The starting design is a nanobody directed at a DinB-like domain-containing protein from Actinomycetota, and it sits against this target mainly through its CDR3 loop. Every structure here, like every gain, loss or tie, is computed rather than measured.

Target sequence: MTITPDTKDWTWVLREACPECGFTAAAAPPQDVADRIRQHPARWARVLGRADAAVRPSRGVWSPTEYAAHVRDMYRVFDERLRLVQEVDDPEFADWDQDEAAIAGDYASLVPEDVADDLATAIGRIAATLDAVPGQGWVRPCRRSNGSVFTAGSLAQYMLHDDVHHLHDVAG

Starting nanobody: QLQLVESGGGLVQAGGSMRLSCAASGTVPAILDGWHRQAPGKQRELVAKIENGIPYYDDSVKGRFTISRDNTKNTVYLQMNSLKVEDTAVYYCAAKILTTYGAYYWGQGTQVTVSS

A model of the two together, with the target as the first chain:
């Protein structure tokens, strides 16, 4: 069963503390993001080792495994975006529909251990991409097709929030 | 790196013709796939595109505009005939960047002004 789509625009977290997970962009400078996310595979692996990791807690709420699969796919998308913003001036990124991705990837049937491995791999790749961003590369602009404007730095902070927020959602 | 250069715009009388061109250069693989326009105070709108080798036109320009692509020159053209005052706009070419998740790059635009 699909869950209720998340249609919220989360770009406000770049300006304000998230009231749910406590994320503050000011406490996560872009150059620190790689080291921060390198700590997350162990946290996700612990969550995905739980007996109920593949069980939705209620009809409208993803299982921990489904949240982890979403974070894995978000990192794959943002890895491409962060690399592209270094090579193309102010690229416009197509919308990524996380609900369509979840359906196409059959998140509900995924095996927790496989997702933990895949997520750790995705984190390793984007952390290497982040390490390679030169100092001036963090201020390079980009945008989404919906009109949201970012720099490479704020894009990195935006994606970090998604991981932190969903670790909070699953008590990781 | 990716660079798009539109050219061919300018002033033309109603009923006249004009040809726009857009050339792409650089190391980032991209496909030139269309033309959009933006009139003053209006949103950018699709004019013509080539999708899987098939041209598509907005209803307002069918029969008057022709899109074509020359892959050997990495250039896309828009032939505009029977121009009307309402065709006045900045015309932008679009490049689809060849990536897994999709990205676009837009030219700076070229002004087309059709006088009555």
């Amino acid at each position: 069963m699909t869950i209720t789509p998340d249609t919220k625009d989360w770009t406000w977290v770049l300006r304000e503390a998230c009231p749910e997970c406590g994320f503050t962009a000011a406490a996560a400078p872009p150059q620190d993001v790689a080291d921060r996310i390198r700590q997350h595979p162990a946290r996700w692996a612990r969550v995905l080792g739980r007996a109920d990791a593949a069980v939705r807690p209620s009809r409208g709420v993803w299982s921990p495994t489904e949240y982890a699969a979403h974070v894995r796919d978000m990192y794959r998308v943002f890895d491409e975006r962060l690399r592209l913003v270094q090579e193309v001036d102010d690229p416009e990124f197509a919308d990524w529909d996380q609900d369509e991705a979840a359906i196409a990837g059959d998140y509900a049937s995924l095996v927790p251990e496989d997702v933990a491995d895949d997520l750790a791999t995705a984190i390793g790749r984007i952390a290497a991409t982040l390490d390679a961003v030169p100092g001036q590369g963090w201020v390079r602009p980009c945008r989404r097709s919906n009109g949201s404007v970012f720099t490479a730095g704020s894009l990195a902070q935006y994606m970090l929030h998604d991981d932190v927020h969903h670790l909070h959602d699953v008590a990781g | 790196q990716l660079q798009l250069v539109e050219s061919g715009g300018g002033l033309v009388q109603a009923g006249g013709s004009m040809r726009l061109s857009c050339a792409a250069s650089g190391t980032v693989p991209a496909i030139l796939d269309g033309w959009h326009r933006q009139a003053p105070g209006k949103q950018r709108e699709l004019v013509a595109k080539i999708e899987n080798g098939i041209p598509y036109y907005d209803d307002s320009v069918k029969g008057r505009f022709t899109i074509s692509r020359d892959n050997t020159k990495n250039t896309v053209y828009l032939q505009m005939n029977s121009l009307k005052v309402e065709d006045t706009a900045v015309y932008y070419c679009a490049a689809k960047i060849l990536t897994t998740y999709g990205a676009y790059y837009w030219g700076q635009g070229t002004q087309v002004t059709v006088s009555s």

Residues are numbered sequentially along each chain, without an antibody scheme. The binder's Thr99, Thr100 and Tyr101 hydrogen-bond to Glu80 on a target helix, where Tyr101 also lies against Arg76 and Val77. The binder's Ile97 covers target Leu84 and Val88, and binder Val28 and Tyr105 meet Val88 too. Along the adjoining target loop, binder Gly102 and Tyr104 pair backbone to backbone with Ala94 and Glu92 respectively, while framework Trp106 hydrogen-bonds to Glu92.

Each round modifies the current lead, the best design so far.

## Round 1: position 97

Changing isoleucine 97 to threonine is predicted to be very harmful. This CDR3 isoleucine rests on target Leu84 and Val88, and the variant has no reliable pose. A smaller, polar side chain probably covers that hydrophobic patch poorly.

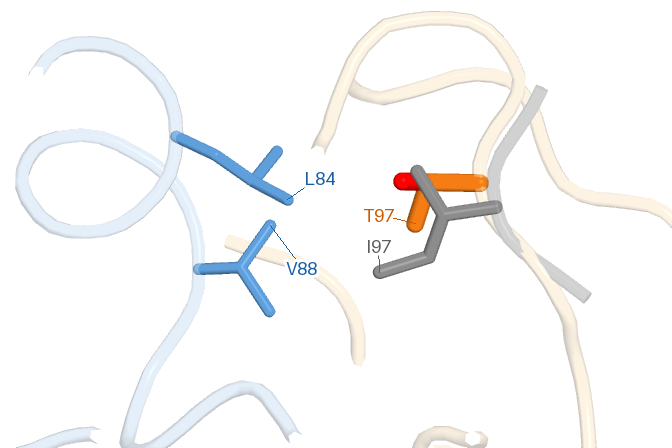
Isoleucine 97 (gray) to threonine (orange), laid onto the earlier pose, with target Leu84 and Val88 in blue. Here and below, any dashes link polar atoms that lie close in one sampled model; the text counts only contacts that most of the models share.

## Round 2: position 101

The substitution of tyrosine 101 to valine scores far below the starting design. The tyrosine spans target Arg76, Val77 and Glu80, whereas with valine the binder cannot be placed confidently. Valine is hydrophobic but likely too short to replace the ring.

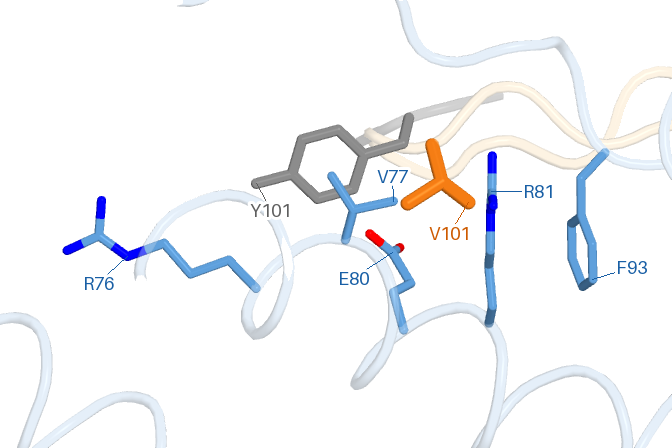
Tyrosine 101 to valine, with target Arg76, Val77, Glu80, Arg81 and Phe93.

## Round 3: positions 56, 101 and 104

Together, tyrosine 56 to isoleucine, tyrosine 101 to phenylalanine and tyrosine 104 to leucine underperform badly in silico. Tyr56 in CDR2 has no steady target contact, Tyr101 lies on the target helix, and Tyr104 pairs with the backbone of target Glu92. The new pose is uncertain, and this round cannot assign blame.

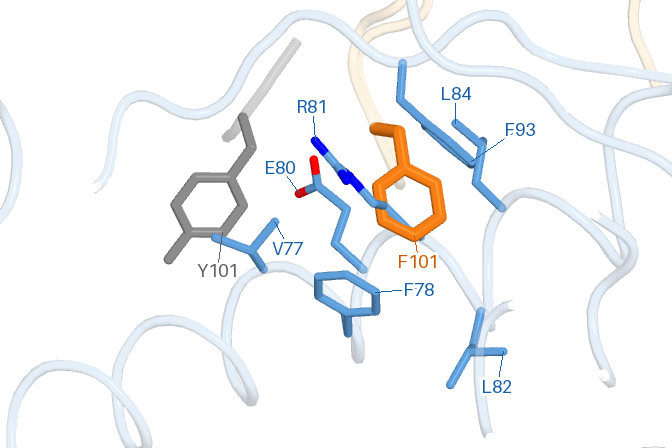
Tyrosine 101 to phenylalanine, overlaid on the earlier pose, with target residues including Val77, Glu80 and Phe93.

## Round 4: position 99

Threonine 99 to arginine is predicted to impair binding severely. The threonine sits against target Glu80 and hydrogen-bonds to it, while the variant yields no dependable complex. Arginine could in principle form a salt bridge there, but it may be too long for so close an approach.

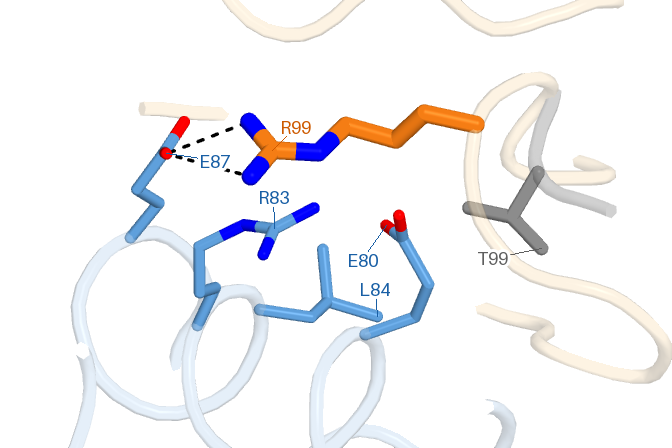
Threonine 99 to arginine, with target Glu80, Arg83, Leu84 and Glu87.

## Round 5: position 100

Threonine 100 to leucine scores above the starting design, and this variant becomes the current lead. Both residues make the same backbone hydrogen bond to target Glu80, so the contacts leave the gain unexplained.

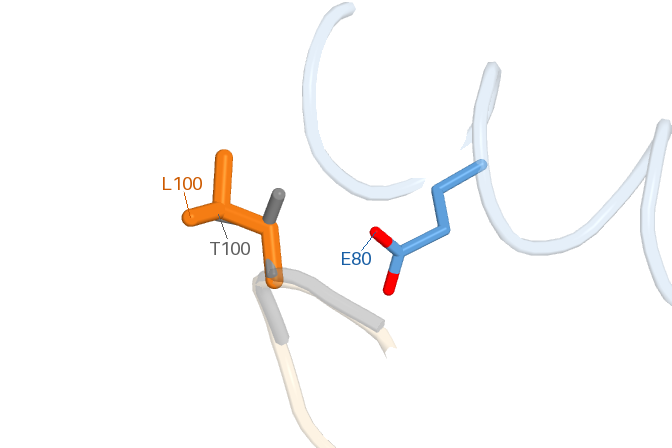
Threonine 100 to leucine, with target Glu80.

## Round 6: positions 28, 102 and 104

Combining valine 28 to glutamate, glycine 102 to isoleucine and tyrosine 104 to arginine is predicted to be strongly harmful. In the lead, these positions meet target Val88, Ala94 and Glu92 respectively, and the variant has no trustworthy pose. A charge beside Val88 or bulk at the glycine's backbone pairing could be responsible, but neither is tested alone.

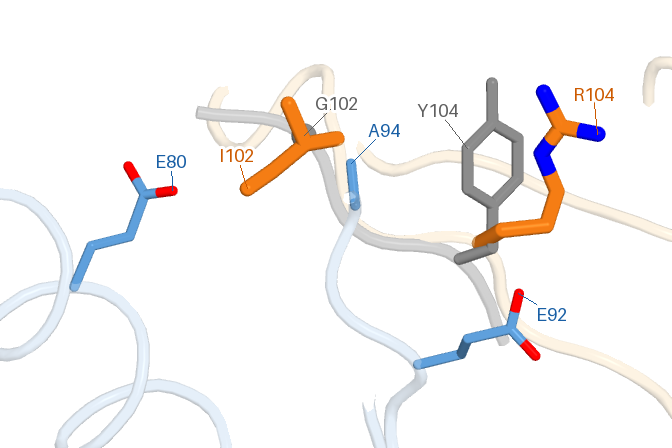
Glycine 102 to isoleucine and tyrosine 104 to arginine, laid onto the earlier pose, with target Glu80, Glu92 and Ala94.

## Round 7: position 101

On its own, tyrosine 101 to phenylalanine is predicted to be harmless, with no clear gain, so the lead keeps tyrosine. Phenylalanine preserves the packing against target Arg76, Val77 and Glu80, along with the backbone hydrogen bond. The hydroxyl therefore looks dispensable, which suggests that the loss in round 3 involves the other substitutions.

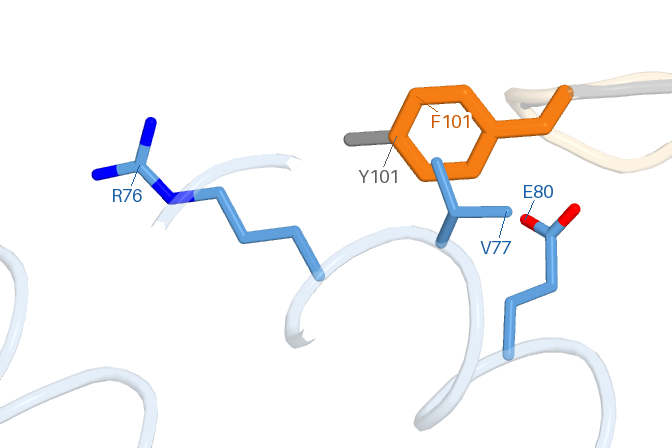
Tyrosine 101 to phenylalanine, with target Arg76, Val77 and Glu80.

## Round 8: position 28

Valine 28 to asparagine, in CDR1, scores below the current lead. Valine rests against target Val88, whereas asparagine only grazes Leu84, Glu87 and Val88. A polar amide is probably a poorer partner for that nonpolar side chain.

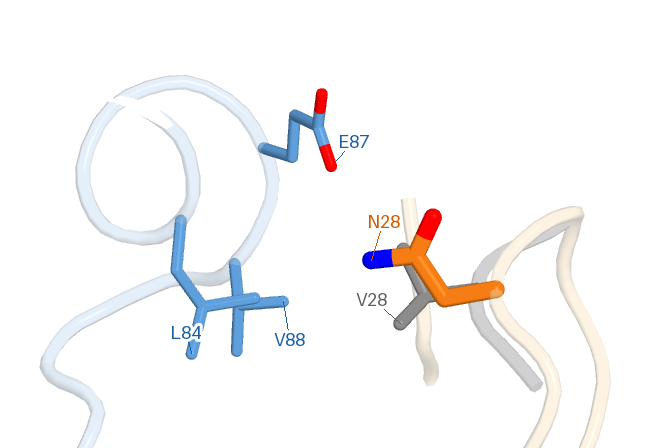
Valine 28 to asparagine, with target Leu84, Glu87 and Val88.

## Round 9: position 105

Changing tyrosine 105 to phenylalanine scores about level with the lead and is not kept. Either ring, at the end of CDR3, lies against target Val88 and Asp89, so this hydroxyl also appears to add little.

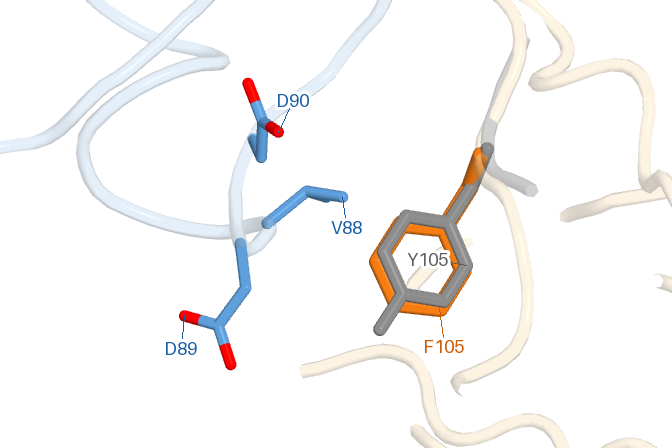
Tyrosine 105 to phenylalanine, with target Val88, Asp89 and Asp90.

## Round 10: position 101

Tyrosine 101 to threonine greatly underperforms in silico. The ring that covers target Arg76, Val77 and Glu80 is gone, and no convincing pose emerges. Threonine is shaped like valine and fares similarly, which points to size and shape more than polarity.

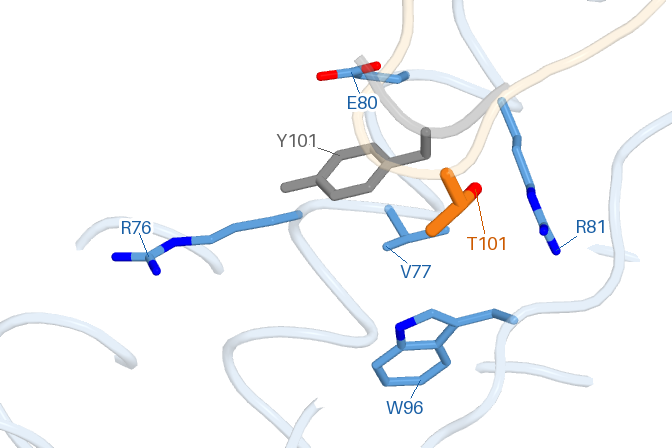
Tyrosine 101 to threonine, with target Arg76, Val77, Glu80, Arg81 and Trp96.

## Round 11: positions 33, 100 and 104

Aspartate 33 to glutamate, leucine 100 to threonine and tyrosine 104 to threonine are jointly predicted to improve binding. All three enter the current lead, reversing the substitution from round 5.

Position 33 in CDR1 has no steady target contact before or after. Positions 100 and 104 keep their backbone hydrogen bonds to target Glu80 and Glu92, so the pairing at 104 evidently needs no ring. These unchanged contacts do not explain the gain, and no single substitution can claim it.

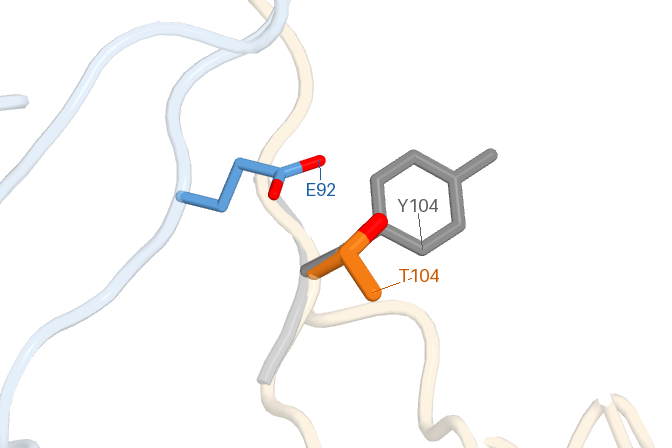
Tyrosine 104 to threonine, with target Glu92.

## Round 12: positions 100, 101 and 103

A variant carrying threonine 100 to valine, tyrosine 101 to glycine and alanine 103 to serine scores far below the lead. Beforehand, Thr100 and Tyr101 engage the target helix, and Ala103 brushes target Leu84, Glu92, Phe93 and Ala94. Afterward, the binder's placement is unresolved. Earlier rounds make the missing ring a suspect, though this one cannot isolate it.

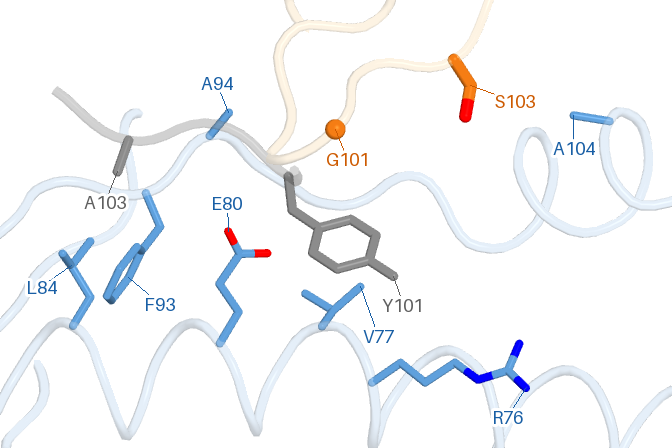
Tyrosine 101 to glycine and alanine 103 to serine, with target residues including Arg76, Val77, Glu80, Leu84 and Phe93.

## Round 13: position 103

Alanine 103 to tyrosine is predicted to impair binding sharply. The alanine's light contact with target Leu84 and the loop from Glu92 to Ala94 might suggest room to grow, yet the variant has no reliable pose. The space probably fits a methyl group but not a ring.

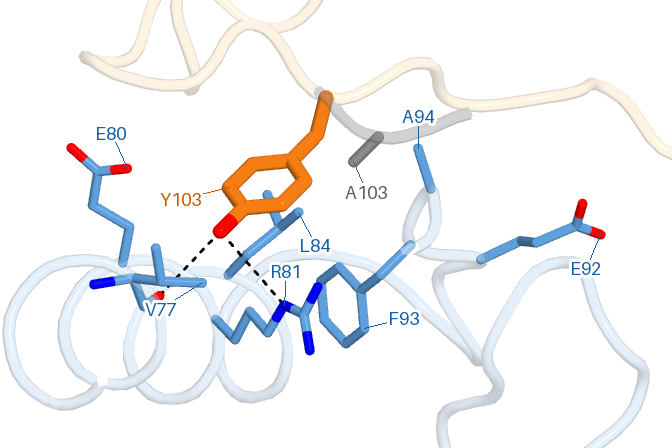
Alanine 103 to tyrosine, with target residues including Leu84, Glu92, Phe93 and Ala94.

## Round 14: position 101

Made alone, tyrosine 101 to glycine is predicted to be highly harmful. Glycine offers no side chain to target Arg76, Val77 and Glu80 and may also loosen CDR3, and the complex cannot be modelled with confidence. This substitution could by itself account for round 12.

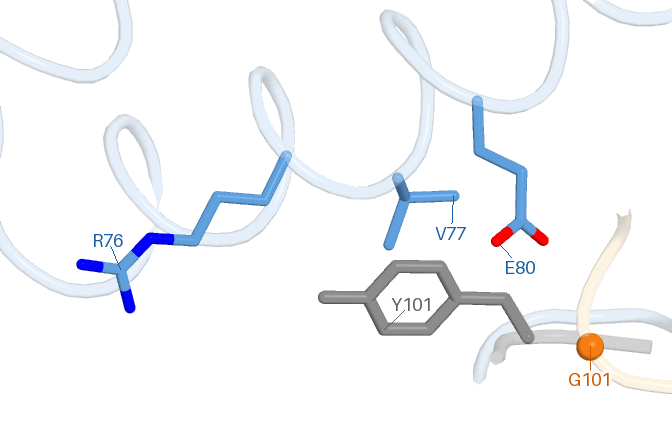
Tyrosine 101 to glycine, overlaid on the earlier pose, with target Arg76, Val77 and Glu80.

## Round 15: position 32

Leucine 32 to proline outperforms the current lead in silico and is carried forward. Neither residue at this CDR1 position steadily touches the target, but contacts shift elsewhere. Framework Leu2 now meets target Val88, while binder Ile97 loses contact with Val88 and binder Tyr105 with Asp89. Proline restricts the backbone, so it may act indirectly by reshaping or stiffening CDR1.

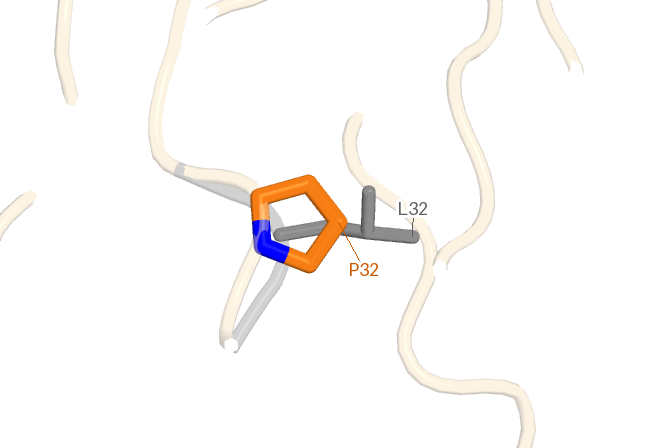
Leucine 32 to proline, with no target residue near enough to draw.

## Round 16: position 55

Proline 55 to leucine is predicted to be about neutral, and the lead retains proline. This CDR2 position makes no lasting target contact with either side chain, which fits the result.

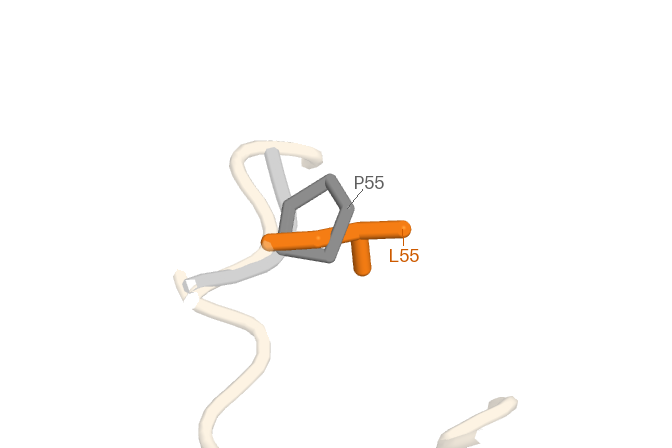
Proline 55 to leucine, with no target residue close enough to show.

## Round 17: positions 97, 100 and 104

The combination of isoleucine 97 to valine, threonine 100 to asparagine and threonine 104 to lysine scores far below the lead. There, Ile97 touches target Leu84, Thr100 hydrogen-bonds to target Glu80 through backbone and side chain, and Thr104 pairs with target Glu92. The variant cannot be positioned reliably. Reduced packing or altered hydrogen bonding may contribute, but the effects cannot be separated.

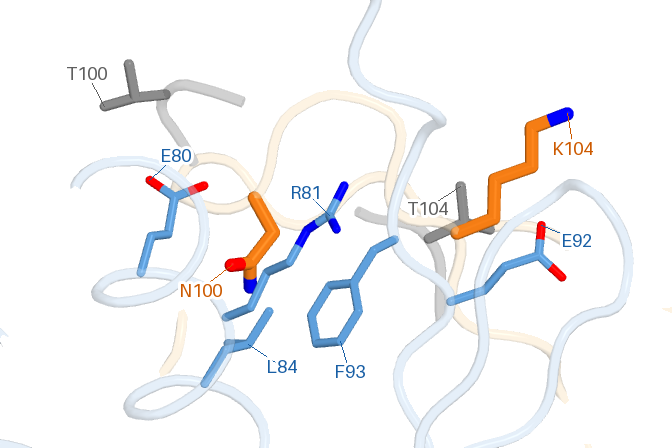
Threonine 104 to lysine and threonine 100 to asparagine, laid onto the earlier pose, with target residues including Glu80, Leu84 and Glu92.

## The best design and what the target favors

The best design is the lead from round 15, which differs from the start by Pro32, Glu33 and Thr104. It scores far above the starting design, and its interface is predicted with confidence.

Final nanobody: QLQLVESGGGLVQAGGSMRLSCAASGTVPAIPEGWHRQAPGKQRELVAKIENGIPYYDDSVKGRFTISRDNTKNTVYLQMNSLKVEDTAVYYCAAKILTTYGATYWGQGTQVTVSS

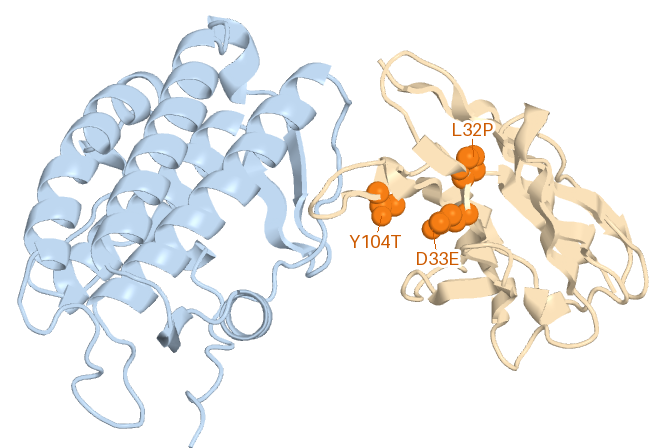
The whole final complex, with the target pale blue, the binder pale orange and the side chains that differ from the start as orange spheres.

The predictions favor a CDR3 that engages both the target helix and its neighboring loop. On the helix, binder position 101 needs an aromatic ring: tyrosine or phenylalanine serves, while valine, threonine and glycine do not. Against target Glu80, compact Thr99 is preferred to arginine, and position 100 keeps its backbone bond as threonine or leucine.

Around target Leu84 and Val88, the predictions favor nonpolar surface from the binder: Ile97, Val28 and either ring tested at 105, joined by Leu2. Polar replacements at 97 or 28 are best avoided.

Along target Glu92 to Ala94, the favored binder pairs its backbone through Gly102 and Thr104, sets a small Ala103 against Phe93, and hydrogen-bonds to Glu92 through Trp106. A bulky ring at 103 is strongly disfavored. Away from direct contact, proline at binder position 32 is predicted to help, probably by shaping CDR1.